Scientist: A threonine sits in a loop just past one of the target's helices. How does the antibody meet it? The target is Gp64 from Naesvirus, possibly just one domain: MPQPTNTELAARYKKLPVDQFTITELTDALGVEVSAALLGTSKRAVYTVRNTNVLGIERHKLLIDAVRSKETECRERLLFMLQRRERREASRAAKAARADDKQ

The starting antibody Fv, numbered sequentially along each chain, is: VH: QVQLQQPGAEVVKPGASVRLSCKASGYTFTDHDMNWVKQRPGQGLEWIGNIDPENGETNHNEKFKSKATLTADTSSSTAYMQLSSLTSDDSAVYYCARAGEGGSGLDYWGQGTTLTVSS VL: DVQMTQSPASLSVSVGETVTITCRASENILLLLAWYQQKQGKSPQLLVYAASMLGAGVPSRFSGSGSGTQYSLKINSLQSEDFGSYYCQHYLKTPYTFGSGTKLEIK

Colleague: Heavy CDR-H3 lies against that threonine, T41, while the light chain covers the neighboring helical surface, including the target's A37, L38 and L62. The structures and binding effects are all computed estimates that experiments would have to confirm.

Scientist: What does light Y49F, in the framework, do?

Colleague: Predicted binding is improved. The tyrosine hydrogen-bonds to the target's R59, whereas phenylalanine lacks the hydroxyl and only brushes L38, L39 and G40. A plain ring may suit those leucines, though such faint contacts hardly explain the gain. This becomes the working design.

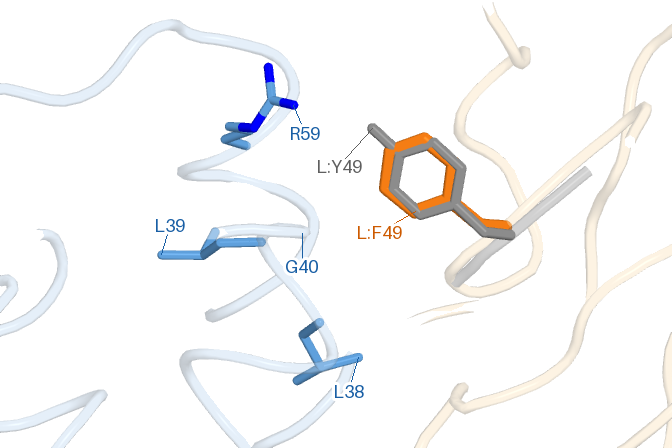
Light Y49F near target L38, L39, G40 and R59, with the old side chain gray, the new one orange and target residues blue. Here and below, any dashes link polar atoms that lie close in one sampled model; a bond that most other predictions lack is treated as absent in the text.

Scientist: And light S52D, in CDR-L2?

Colleague: Predicted affinity is much lower, and no reliable pose emerges. The serine just grazes the target's L62. Aspartate may fit poorly because it puts a charge beside that leucine, with the acidic E58 nearby.

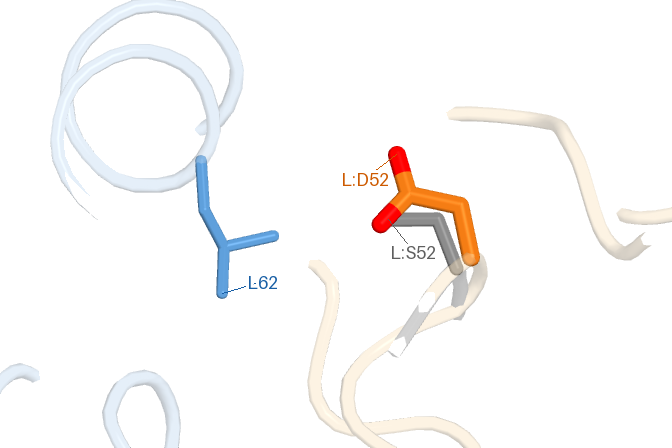
Light S52D overlaid on the earlier pose, beside target L62.

Scientist: How about light A50Y, in the same loop?

Colleague: It sharply reduces predicted binding. The alanine nestles against the target's L38 and L62, while the tyrosine variant cannot be placed with confidence. The space probably takes a methyl group but not an aromatic ring.

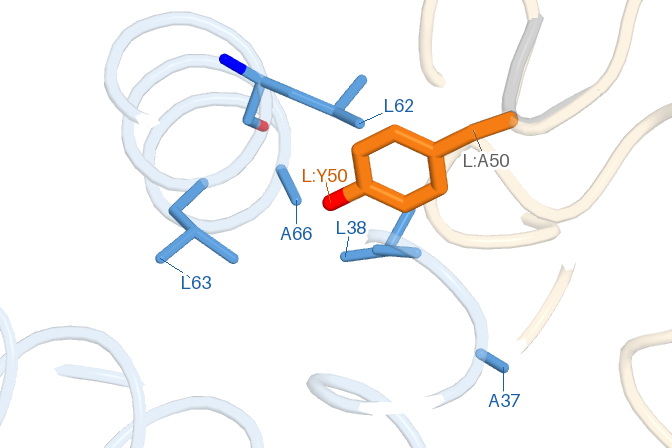
Light A50Y on the earlier pose, with target A37, L38, L62, L63 and A66.

Scientist: What happens with heavy G102D, in CDR-H3?

Colleague: Predicted affinity is far lower. The glycine makes a backbone-to-backbone hydrogen bond with the target's T41, and with aspartate the pose becomes uncertain. Having no side chain may be what lets glycine come so close.

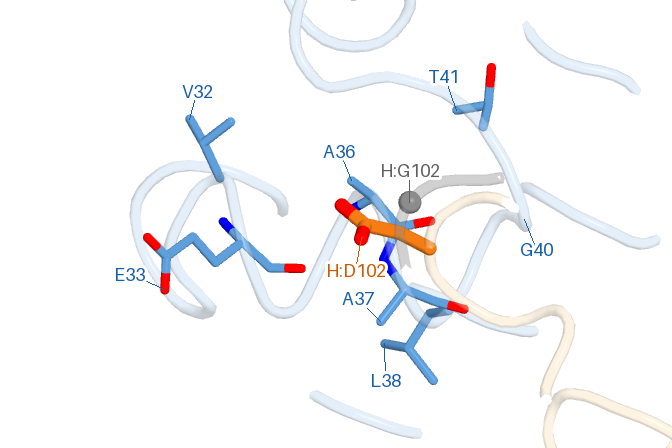
Heavy G102D on the earlier pose, with target residues including A36, A37, G40 and T41.

Scientist: And heavy E101S, next door?

Colleague: Predicted binding is greatly reduced. The glutamate rests against the target's T41, and the serine variant has no dependable pose. Shortening the side chain might weaken that packing in this design, but without a pose the cause is unclear.

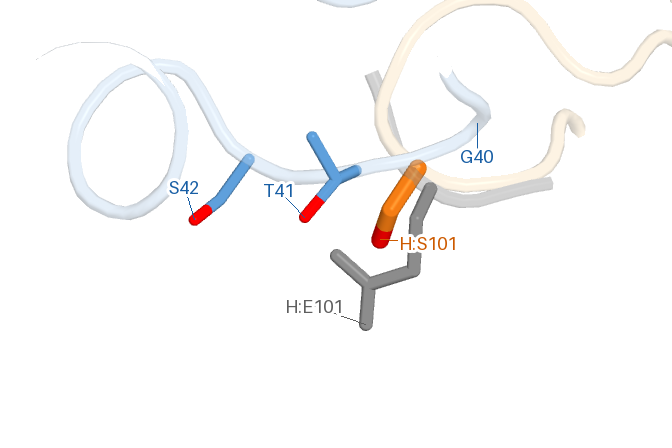
Heavy E101S on the earlier pose, near target G40, T41 and S42.

Scientist: What about light Y91S, in CDR-L3?

Colleague: This variant has much lower predicted affinity. The tyrosine only skims the target's A37 in the working design, and serine keeps no stable contact. The pose also shifts, pulling heavy E101 off T41 and light L31 off D65 and A66. I infer that the ring helps support the surrounding loops.

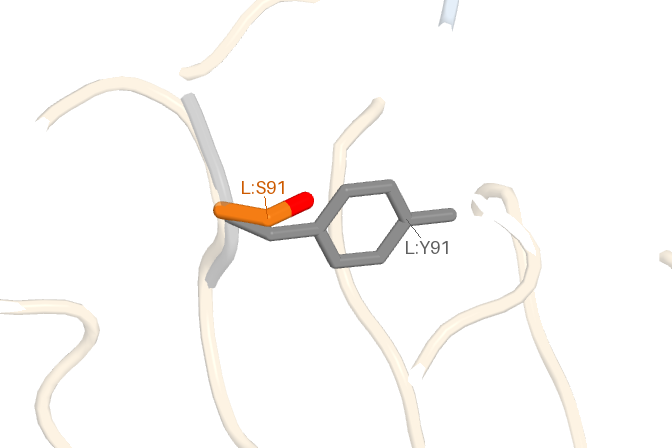
Light Y91S with the old binder laid onto the new pose, and no target residue close enough to draw.

Scientist: How does heavy G102E fare?

Colleague: Predicted binding falls steeply. Glycine's backbone bond to the target's T41 gives way to a complex with no trustworthy pose. Glutamate reaches farther than aspartate, but presumably brings the same unwelcome bulk and charge.

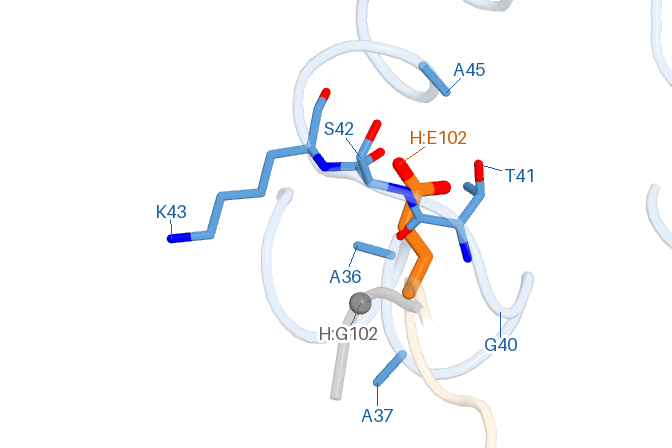
Heavy G102E on the earlier pose, with target residues including A37, G40, T41 and K43.

Scientist: What does light L30I do in CDR-L1?

Colleague: Predicted affinity is higher, so it joins light Y49F in the working design. Both leucine and isoleucine lie against the target's K70, whose long carbon stem can accommodate a nonpolar neighbor. Branching nearer the backbone may fit better or steady the loop, but the contact itself shows no difference.

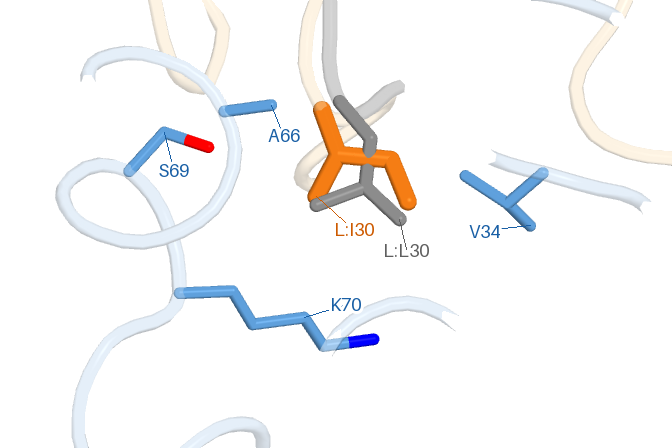
Light L30I with target V34, A66, S69 and K70.

Scientist: And reversing a charge in CDR-H2, with heavy E54K?

Colleague: Predicted binding is essentially unchanged. Neither residue holds a contact with the target, so the charge probably has little to act on. The working design keeps its glutamate.

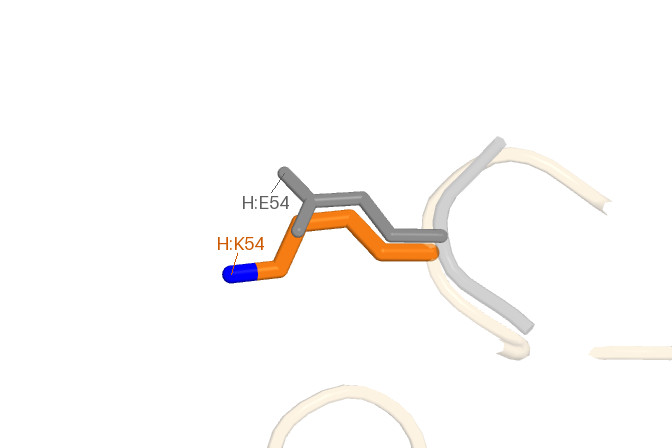
Heavy E54K, with no target residue close enough to draw.

Scientist: What comes of light S52W?

Colleague: A large drop in predicted affinity. Serine lightly touches the target's E58 and L62, whereas tryptophan ends up grazing A37 in a shifted pose, and light M53 loses its packing on E58. Together with the aspartate result, this suggests a preference for something small and neutral.

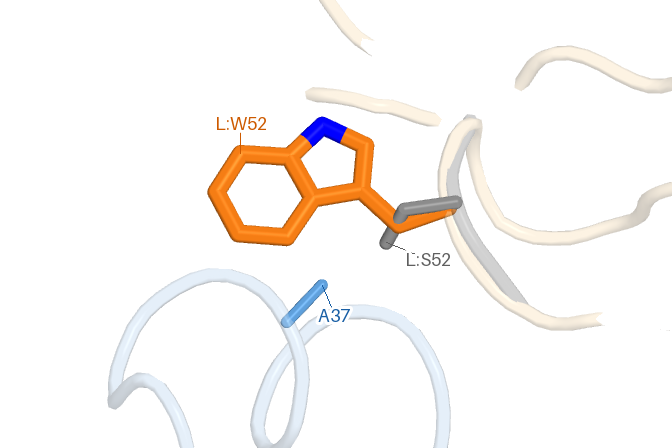
Light S52W with the old binder laid onto the new pose, near target A37.

Scientist: How about an aromatic ring in CDR-H3, with heavy E101F?

Colleague: Predicted affinity stays about level. Phenylalanine leans on the target's T41 just as glutamate does, so that contact apparently needs no negative charge. The mutation is not carried forward.

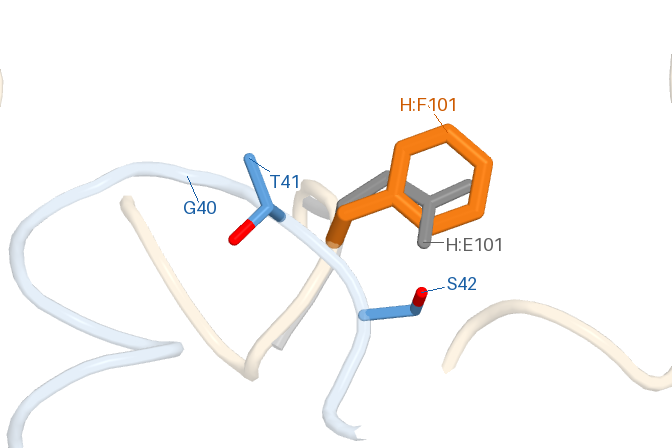
Heavy E101F beside target G40, T41 and S42.

Scientist: And heavy G103K, further along that loop?

Colleague: It improves predicted binding and enters the working design. Glycine and lysine both make only glancing contact with the target's A37, so the contacts leave the gain unexplained. Replacing glycine could limit the loop's flexibility, but that is conjecture.

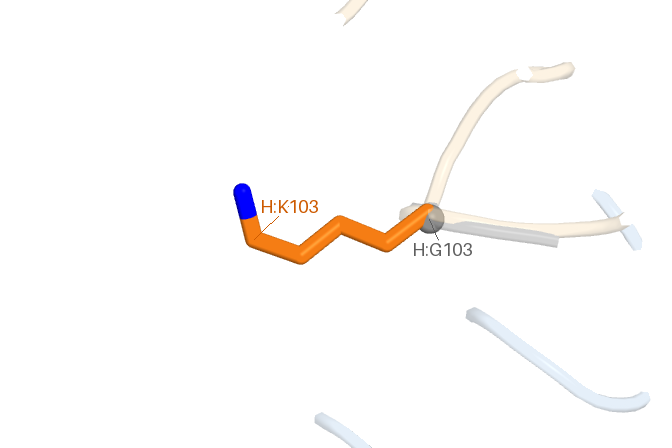
Heavy G103K, with no target residue close enough to draw.

Scientist: What does light L32D do in CDR-L1?

Colleague: Predicted binding is strongly reduced. Leucine sits against the target's A37 and L38, a nonpolar patch where burying a charge would be costly. The antibody takes a different pose, with the aspartate forming a salt bridge to the target's R77. That pairing apparently cannot make up for leaving the original arrangement.

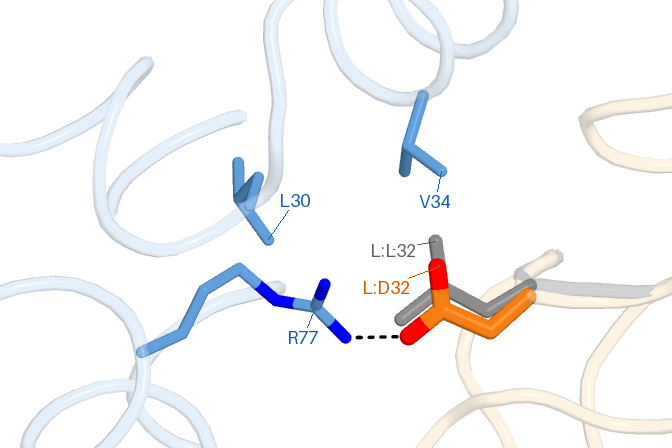
Light L32D with the old binder laid onto the new pose, showing target L30, V34 and R77.

Scientist: And light N28S, in the same loop?

Colleague: Predicted affinity is lower. Asparagine hydrogen-bonds to the backbone of the target's S69, while serine merely brushes S69 and K70. Serine can form hydrogen bonds too, but is probably too short to make this one. Asparagine stays.

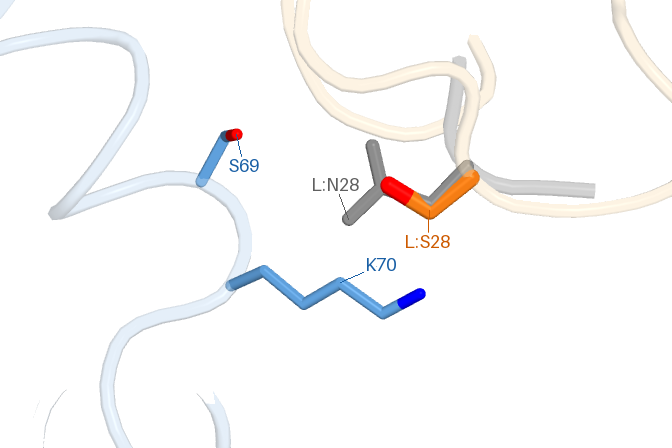
Light N28S beside target S69 and K70.

Scientist: What if the framework tyrosine returns, with light F49Y?

Colleague: Predicted binding is about the same. Both rings graze the target's L38 and L39, and tyrosine also touches R59 without regaining the hydrogen bond. Phenylalanine's earlier advantage may therefore depend on the rest of the design, which now includes light L30I and heavy G103K. The working design retains F49.

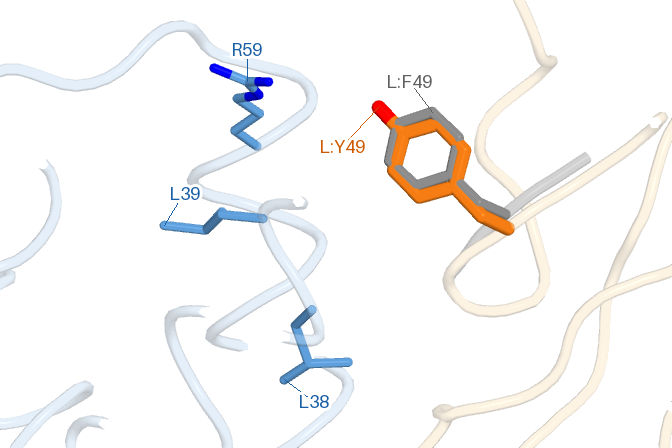
Light F49Y near target L38, L39 and R59.

Scientist: What about an uncharged side chain, with heavy G102T?

Colleague: Predicted affinity is far lower. Threonine packs against the target's A36, but the backbone hydrogen bond to T41 is gone. Since aspartate and glutamate also fare badly, charge cannot be the whole explanation. The close backbone approach seems to require glycine.

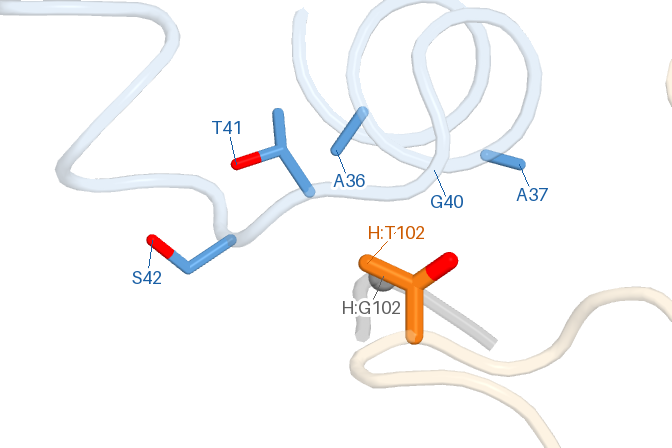
Heavy G102T with target A36, A37, G40, T41 and S42.

Scientist: And heavy E101S again, on the present working design?

Colleague: This time predicted binding is practically unchanged. Serine preserves glutamate's packing on the target's T41 and adds a backbone-to-backbone hydrogen bond with it. Light L30I and heavy G103K have arrived since the earlier serine variant and may make the interface more forgiving, though neither can be singled out. With no clear gain, glutamate remains.

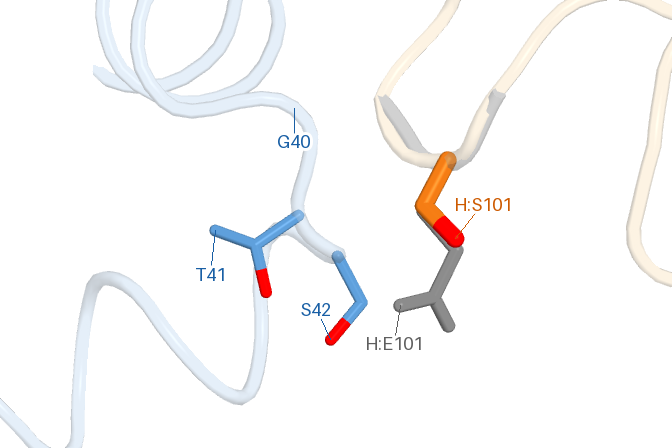
Heavy E101S near target G40, T41 and S42.

Scientist: How does light L32I compare?

Colleague: Predicted binding is greatly reduced. Leucine packs against the target's A37 and L38, while isoleucine contacts V34 and L38, and light Y91 also loses its hold on A37. The two side chains are equal in size and both nonpolar, so shape seems to matter here as well as chemistry.

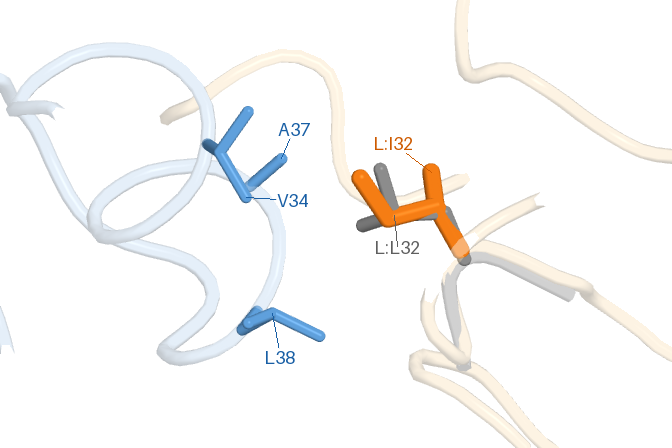
Light L32I with target V34, A37 and L38.

Scientist: Which design comes out best overall?

Colleague: The one carrying light Y49F, light L30I and heavy G103K. Its predicted affinity is much higher than the starting antibody's, and its interface is modelled with confidence. Its sequence is: VH: QVQLQQPGAEVVKPGASVRLSCKASGYTFTDHDMNWVKQRPGQGLEWIGNIDPENGETNHNEKFKSKATLTADTSSSTAYMQLSSLTSDDSAVYYCARAGEGKSGLDYWGQGTTLTVSS VL: DVQMTQSPASLSVSVGETVTITCRASENIILLLAWYQQKQGKSPQLLVFAASMLGAGVPSRFSGSGSGTQYSLKINSLQSEDFGSYYCQHYLKTPYTFGSGTKLEIK

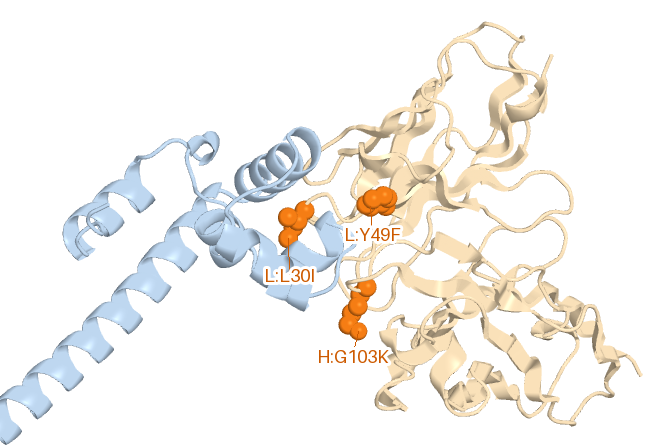
The whole final complex, with the target pale blue, the binder pale orange and side chains that differ from the start as orange spheres.

Scientist: So what does this target want from a binder?

Colleague: The predictions favor a closely fitted nonpolar center with hydrogen bonds to the target's backbone on either side. In the center, that means leucine at light 32 against A37 and L38, a small alanine at light 50 against L38 and L62, and tyrosine at light 91 beside A37. On the flanks, they favor glycine at heavy 102 for the bond to T41, and asparagine at light 28 to reach S69.

Around these, light L31 covers the target's D65 and A66, and light M53 covers E58 and L62. Isoleucine is preferred at light 30, where it meets A66 and K70 in the final model, and lysine at heavy 103, for unclear reasons. Light 49 ultimately accepts either phenylalanine or tyrosine, and heavy 101 can pack on T41 with varied side chains, although serine is tolerated only in the later design.

The predictions argue against adding a side chain at heavy 102, bulk at light 50, or bulk or negative charge at light 52. They also disfavor shrinking light 28 or 91 to serine, and giving light 32 a negative charge or even a differently branched nonpolar side chain.